Designing an antibody Fv against a HEPN domain protein

Target, a HEPN domain-containing protein from the Patescibacteria group: MPYKDKSADWLFFAESDLKTAKAAFKEKIYHIVCFHCHQTMEKSFKAVLARHQRQIPKIHFLAVLFASIVPLEKPKLPEEEVLFMDRFYFPTRYPDTLPGSLPEGLPDKADAAKALEIAEKTLALIKNLLAKKKL

Starting Fv, heavy and light variable domains: VH: EVQLVESGGGLVQPGGSLRLSCAASGFTVNDYFIHWVRQAPGKGLEWVASIYALNRVTYYADSVKGRFTISADTSKNTAYLQMNSLRAEDTAVYYCARLIYYPQGIRLDYWGQGTLVTVSS VL: DIQMTQSPSSLSASVGDRVTITCRASQSISNFLAWYQQKPGKAPKLLIYSASTLASGVPSRFSGSRSGTDFTLTISSLQPEDFATYYCQQLSLTGRATFGQGTKVEIK

A model of the two together, with the target as the first chain:
Amino acid sequence: MPYKDKSADWLFFAESDLKTAKAAFKEKIYHIVCFHCHQTMEKSFKAVLARHQRQIPKIHFLAVLFASIVPLEKPKLPEEEVLFMDRFYFPTRYPDTLPGSLPEGLPDKADAAKALEIAEKTLALIKNLLAKKKL
Amino acid sequence: EVQLVESGGGLVQPGGSLRLSCAASGFTVNDYFIHWVRQAPGKGLEWVASIYALNRVTYYADSVKGRFTISADTSKNTAYLQMNSLRAEDTAVYYCARLIYYPQGIRLDYWGQGTLVTVSS
Amino acid sequence: DIQMTQSPSSLSASVGDRVTITCRASQSISNFLAWYQQKPGKAPKLLIYSASTLASGVPSRFSGSRSGTDFTLTISSLQPEDFATYYCQQLSLTGRATFGQGTKVEIK
């Protein structure tokens, strides 16, 4: 199989996570919304790293991924939104924590709505940034 | 136990060069941003540079950009600060510190003891 | 570049006093603010991060708060070991950082 642009694969998975988050929002499963919104942002950032042939960090913090892509594409994302979304990831050393949960409990509807807004904006922004390079 | 130990400070003439080391133990330097922060005698703290070694992401304060180079050697679990074209205002104690992220908590949680750099004739 | 304006530059206080130190950011930094304590000849020690979260092992007499771009460190009842210099720090996700000028807390 010829070499395939891995950035497109990451964007495809990011879109799948966003669709899943929207479906979970309709079902009022807000921690699942937040988990998949986090994954949307993570995979969007990884698409940038893949386009630039950079090593993907094994640490899954959005803050680290964001710091790694800023020199490459300089996305106009408020840092507070990146950290807001990072709240919904727990390190794998805590295997009994629910995906998308918070240290203080489960996210509510307001959290999920904000996470969806940020995830949609992030994916759209990254798709636009990467499309310009192909034009 | 997490530890950072700076070394390589000393007396150097203006225009000279010096390389500082930040030896890490209890964690893998490749997995974190490592920061250099300096403090001139009787003055406050000033951020100098940072590195995330895995992706070779570096940032520099404007006061040192073009003169200082931050790097890391994963095999020695050590970060370095190469200081060239030194000036009297670079005289300071140089600390290295580890950046840690925990959900919504960016901070420098572990610091070394510092190493003194003196730039004078 | 973000500027951190810390005040006062120094203060004198007695054991048992309530002490308040402020930092003002030149623009919004959300909760990306930490407070450090430094004693002469020692490295800085983390007290507070995320504007209001106490670091492990820090006594409960220390607290932090935020109102917009104004951040406050409070020591509710000053102890002899609290005479030190205090710094606020803003830290960007892009790895850049900015410290306040410092506040020296001296015994009266």

The site combines a helical surface, including target Ala63 to Pro71 and Glu79 to Asp86, with loop residues such as Arg54 to Pro57 and Phe61. Binder residues are labelled heavy or light and numbered sequentially along each chain. All structures here are computed, and every verdict on binding is a prediction from a modeled interface, not a measurement. Each design is built on and compared with the reference, the best so far, which begins as the starting Fv.

Design 1. What do glutamate in place of light Ser92 and valine in place of light Leu93 do? Result: predicted binding is far weaker. In the reference, these CDR-L3 residues both hydrogen-bond to target Glu79, and leucine also nestles against Ala63, Phe66, Val82 and Leu83. The variant cannot be placed reliably. Repulsion between glutamates and valine's shorter reach are both plausible causes.

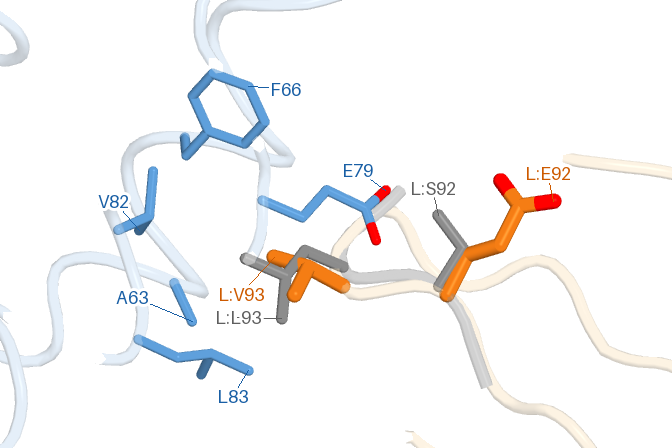
Light Ser92 to glutamate and Leu93 to valine near target Phe66, Glu79 and Leu83, with old side chains gray, new ones orange and the target blue. These views use one predicted model apiece and draw its polar contacts as dashes; the text follows the consensus of the predictions, so the two can differ.

Design 2. How does tyrosine in place of heavy Pro103 fare? Result: it ranks lower. This CDR-H3 proline only grazes target Asp86, Arg87 and Tyr89, and the variant's pose is uncertain, so the contacts offer no explanation.

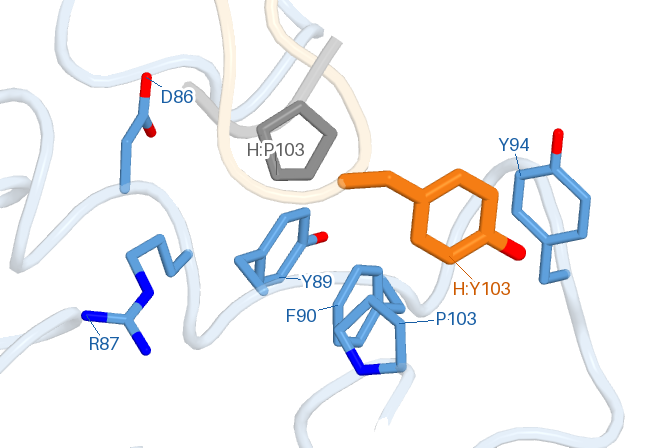
Heavy Pro103 to tyrosine near target Asp86, Arg87 and Tyr89.

Design 3. What about isoleucine in place of light Phe32, with arginine in place of light Ser92? Result: a predicted gain, and this becomes the reference. In CDR-L1, isoleucine keeps the ring's contact with target Leu83 but gives up Glu79 and Glu80. Arginine lies along Glu79 and replaces serine's hydrogen bond with a salt bridge. Charge pairing may explain the gain, though neither mutation is tested alone.

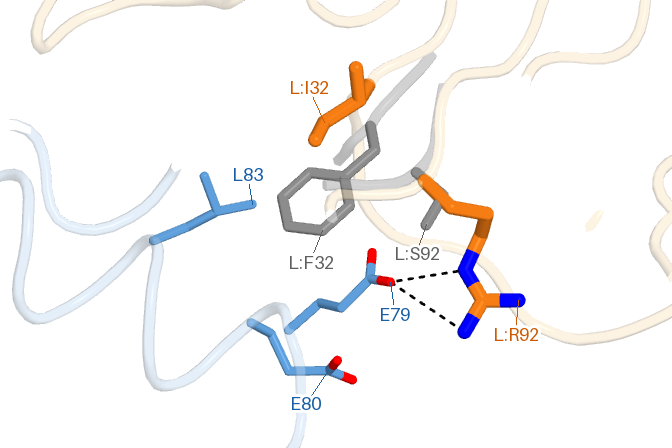
Light Phe32 to isoleucine and Ser92 to arginine near target Glu79, Glu80 and Leu83.

Design 4. What follows from phenylalanine in place of heavy Leu54 and lysine in place of heavy Asn55? Result: a large predicted loss. In the reference's CDR-H2, leucine rests on target Gln55 and Pro57, while asparagine hydrogen-bonds to Ser68 and, through backbone, to Arg54. No dependable pose emerges. Lysine may be too long here, or unwelcome near the positive Arg54.

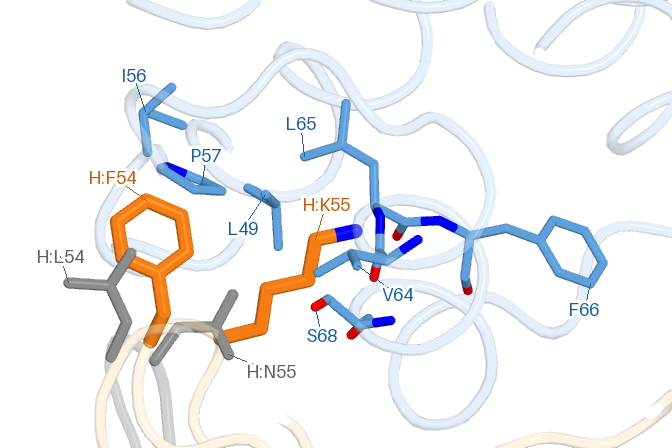
Heavy Leu54 to phenylalanine and Asn55 to lysine, overlaid on the earlier pose near target Pro57, Val64 and Ser68.

Design 5. And histidine in place of heavy Asn55, with lysine in place of light Ser30? Result: the design is much less likely to bind, by the model, which finds no convincing placement. The serine only brushes target Leu83, so suspicion falls on histidine, whose ring may crowd the space between Arg54 and Ser68.

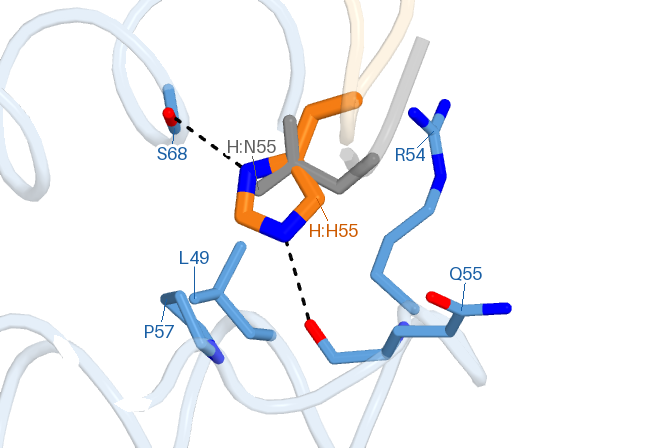
Heavy Asn55 to histidine near target Arg54, Pro57 and Ser68.

Design 6. What happens with phenylalanine in place of heavy Leu54 and glycine in place of light Leu93? Result: the design ranks far lower, with an unresolved pose. Glycine removes the whole side chain that fills the greasy patch around target Phe66 and Val82. That seems the likelier cause, although the ring is not separately tested.

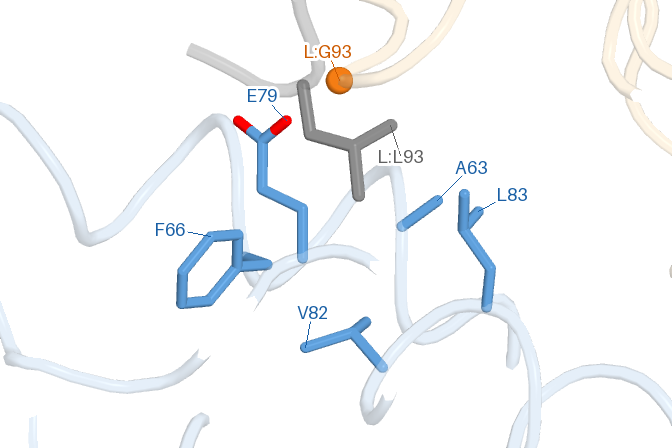
Light Leu93 to glycine near target Phe66, Val82 and Leu83.

Design 7. How do glutamine in place of heavy Tyr101 and leucine in place of light Ile32 perform? Result: the pair is predicted to be very harmful. The CDR-H3 tyrosine covers target Phe61, Ala63 and Val64, and isoleucine touches Leu83; neither replacement holds a steady contact. The Fv shifts, bringing heavy Asn55 against Ser68 but breaking light Arg92's salt bridge. Polar glutamine is probably a poor match for that nonpolar surface.

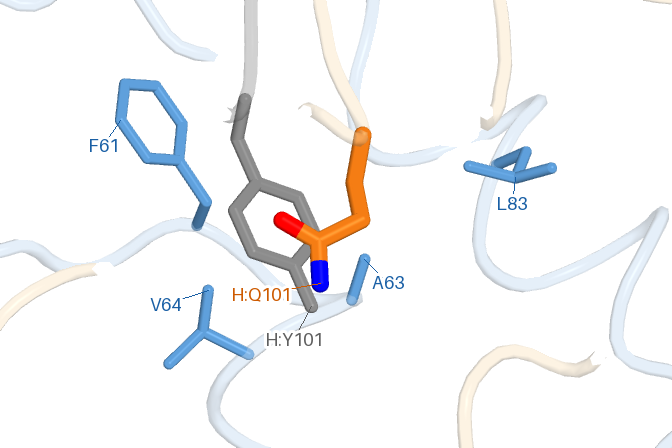
Heavy Tyr101 to glutamine near target Phe61, Ala63 and Val64.

Design 8. What comes of tryptophan in place of heavy Tyr59 and serine in place of light Ile32? Result: predicted binding is much weaker, and the pose is unreliable. The CDR-H2 tyrosine hydrogen-bonds to the backbone of target Ala67 and leans on Pro71. Tryptophan lacks its hydroxyl, and serine offers little to the hydrophobic Leu83, so either could matter.

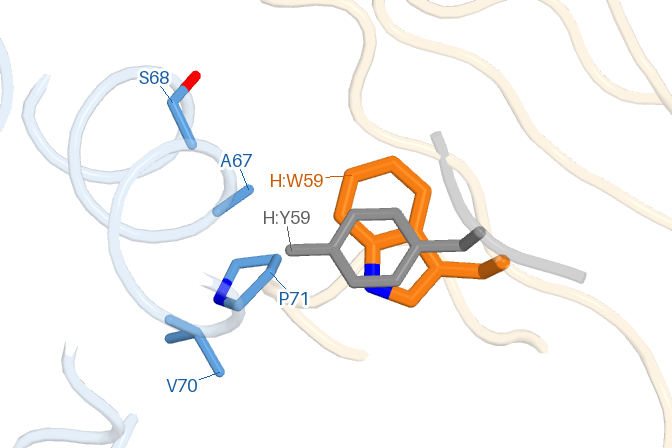
Heavy Tyr59 to tryptophan near target Ala67 and Pro71.

Design 9. What about glutamine in place of heavy Phe33 and tyrosine in place of light Leu93? Result: another large predicted loss, with no trustworthy placement. Glutamine removes the CDR-H1 ring that sits on target Ala67, while tyrosine may overfill leucine's space between the helices.

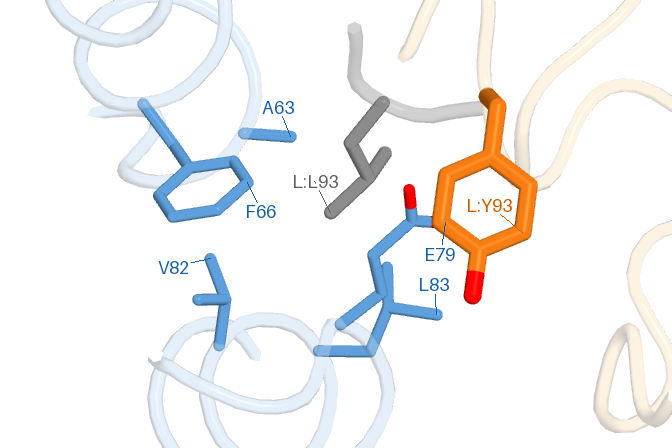
Light Leu93 to tyrosine, overlaid on the earlier pose near target Ala63, Phe66 and Val82.

Design 10. What does valine in place of heavy Asn55 do? Result: it is predicted to be helpful, and becomes the reference. The backbone hydrogen bond to target Arg54 survives, while the bond to Ser68 gives way to packing against Ser68 and Pro57. A compact nonpolar side chain apparently suits this spot, consistent with the poor showing of designs carrying the larger lysine or histidine.

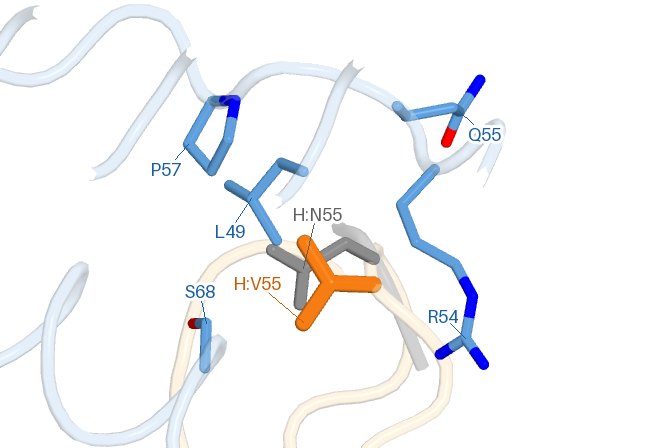
Heavy Asn55 to valine near target Arg54, Pro57 and Ser68.

Design 11. How does valine in place of light Leu93 fare alone? Result: it ranks far lower. The Fv adopts a different pose, and valine keeps none of leucine's contacts with target Ala63, Phe66, Glu79, Val82 or Leu83. Hydrophobicity alone seems insufficient: leucine's length and branching probably matter. This mutation could by itself account for Design 1.

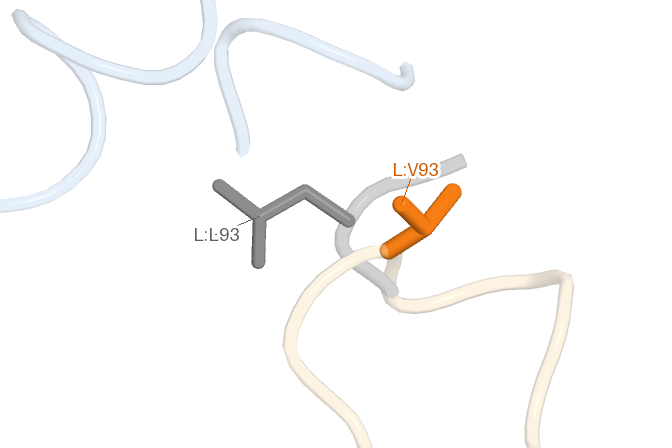
Light Leu93 to valine in superimposed binders, with no target residue near enough to draw.

Design 12. What of phenylalanine in place of heavy Tyr59, with tryptophan in place of light Ser30? Result: predicted binding is weaker. The ring still meets target Pro71, but without the hydroxyl the hydrogen bond to Ala67 disappears. Tryptophan finds no lasting contact. The missing bond is a reasonable explanation, though not an isolated one.

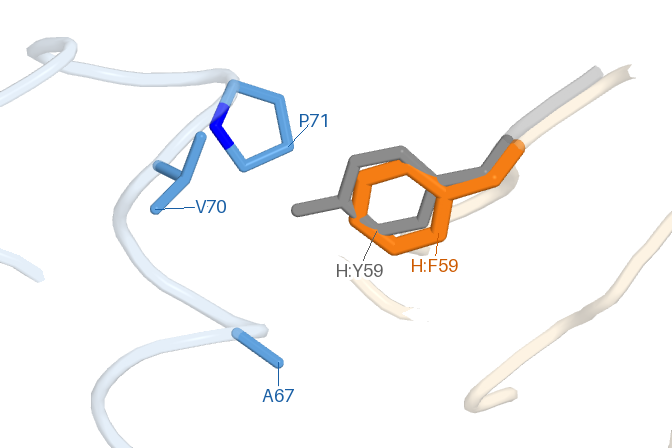
Heavy Tyr59 to phenylalanine near target Ala67 and Pro71.

Design 13. What happens with phenylalanine in place of heavy Leu54 and serine in place of heavy Tyr102? Result: the design is more likely to bind, by the model, and becomes the reference. The ring retains target Gln55 and Pro57 and adds Ile56. Serine, like the tyrosine before it, only skims Phe61. Broader packing may help, but the credit cannot be divided. The losses in Designs 4 and 6 now look more attributable to their other mutations.

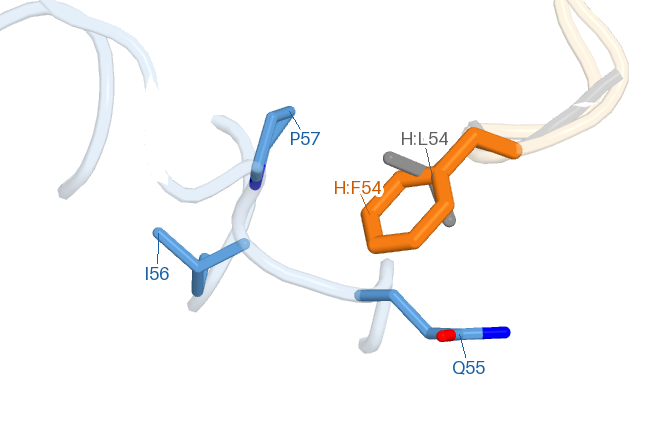
Heavy Leu54 to phenylalanine near target Gln55, Ile56 and Pro57.

Design 14. And tyrosine in place of both heavy Phe54 and heavy Pro103? Result: the pair is predicted to be harmless but no advance, so the reference stays. The first tyrosine keeps target Gln55 and Pro57 but loses Ile56. Proline now packs against Phe61 and Phe90, and its replacement keeps only Phe90. The contacts do not explain why tyrosine is tolerated here but not in Design 2.

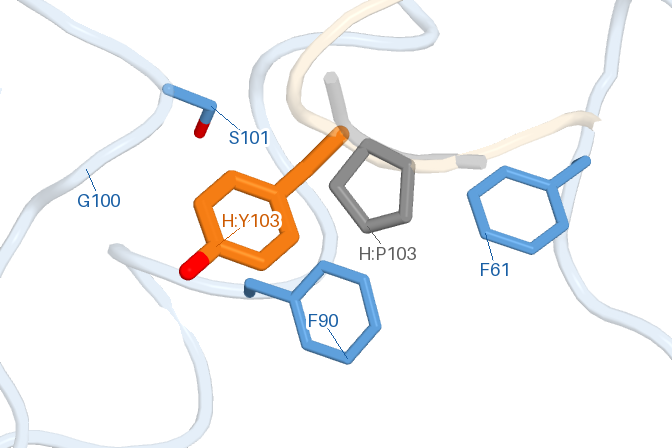
Heavy Pro103 to tyrosine near target Phe61 and Phe90.

Design 15. How do phenylalanine in place of heavy Tyr101 and valine in place of light Thr94 perform? Result: predicted binding is far weaker. The pose changes, and the ring keeps target Phe61 but loses Ala63, Val64 and the hydrogen bond that tyrosine now makes to Asp86. The light residue moves from Val70 to Phe61. Each mutation removes a hydroxyl, and the bond to Asp86 may help set the orientation.

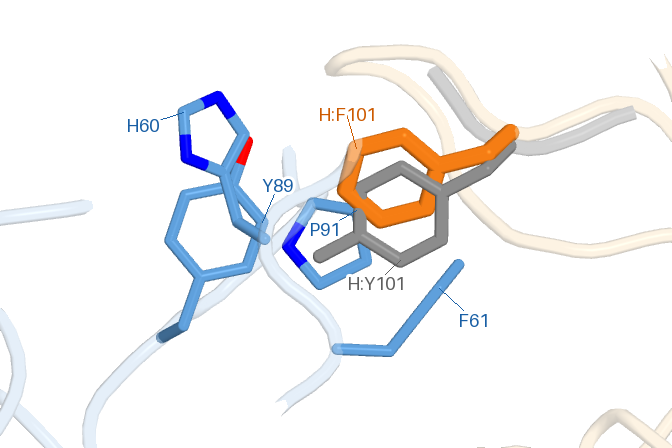
Heavy Tyr101 to phenylalanine in superimposed binders near target His60, Phe61 and Tyr89.

Design 16. What follows from glutamine in place of heavy Tyr52 and threonine in place of heavy Pro103? Result: the design ranks much lower. Glutamine scarcely reaches target Val64, where the CDR-H2 tyrosine packs, and threonine loses proline's close fit with Phe61 and Phe90. Heavy Arg56 also loses its backbone hydrogen bond to target Arg54. Both polar replacements probably cover these hydrophobic spots poorly.

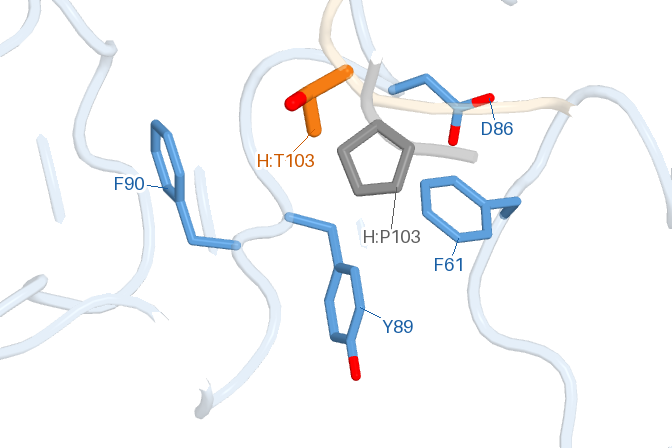
Heavy Pro103 to threonine near target Phe61, Asp86 and Phe90.

Design 17. What do serine in place of heavy Tyr59 and glycine in place of light Ser30 do? Result: a predicted loss. The new serine hardly touches target Pro71 and makes no bond to Ala67, suggesting that the hydroxyl needs tyrosine's reach. Glycine has no steady contact, and heavy Pro103 trades target Phe90 for Pro91.

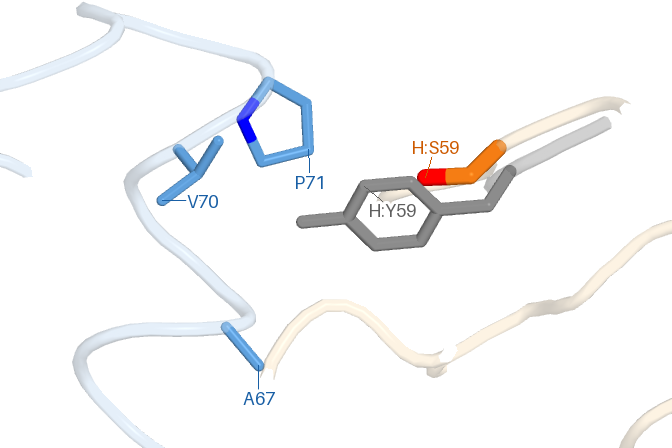
Heavy Tyr59 to serine near target Ala67 and Pro71.

The best overall is Design 13, which ranks far above the start and has a confidently modeled interface. It carries heavy Phe54, Val55 and Ser102, and light Ile32 and Arg92.

Final sequence: VH: EVQLVESGGGLVQPGGSLRLSCAASGFTVNDYFIHWVRQAPGKGLEWVASIYAFVRVTYYADSVKGRFTISADTSKNTAYLQMNSLRAEDTAVYYCARLIYSPQGIRLDYWGQGTLVTVSS VL: DIQMTQSPSSLSASVGDRVTITCRASQSISNILAWYQQKPGKAPKLLIYSASTLASGVPSRFSGSRSGTDFTLTISSLQPEDFATYYCQQLRLTGRATFGQGTKVEIK

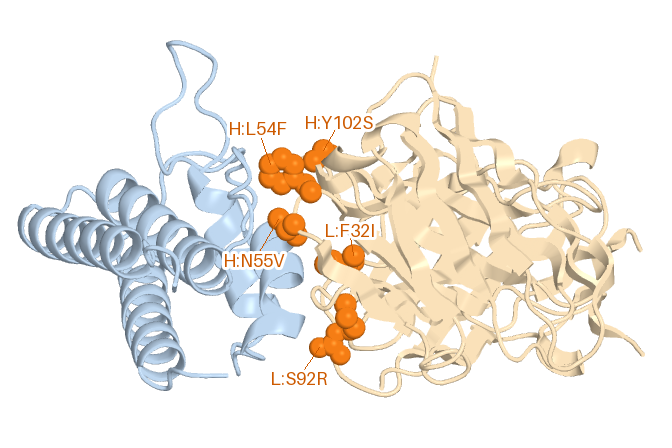
The final complex, with the target pale blue, the binder pale orange and side chains that differ from the start as orange spheres.

What does this target want? The predictions favor close hydrophobic packing supported by a few polar links. The clearest evidence is for light Leu93 between the helices and a compact valine at heavy 55, against target Pro57 and Ser68.

Paired mutations suggest the rest. Tyrosine suits heavy 59 and 101, combining packing with hydrogen bonds to target Ala67 and Asp86. Rings suit heavy 33, 52 and 54, over target Ala67, Val64 and the Gln55 to Pro57 loop. Heavy Pro103 fits against target Phe61 and Phe90, light Ile32 against Leu83, and light Arg92 complements Glu79.

The predictions disfavor shrinking or enlarging light Leu93, placing an acid beside target Glu79, putting lysine or histidine at heavy 55, removing the hydroxyls of heavy Tyr59 and Tyr101, and swapping the packing rings for polar side chains.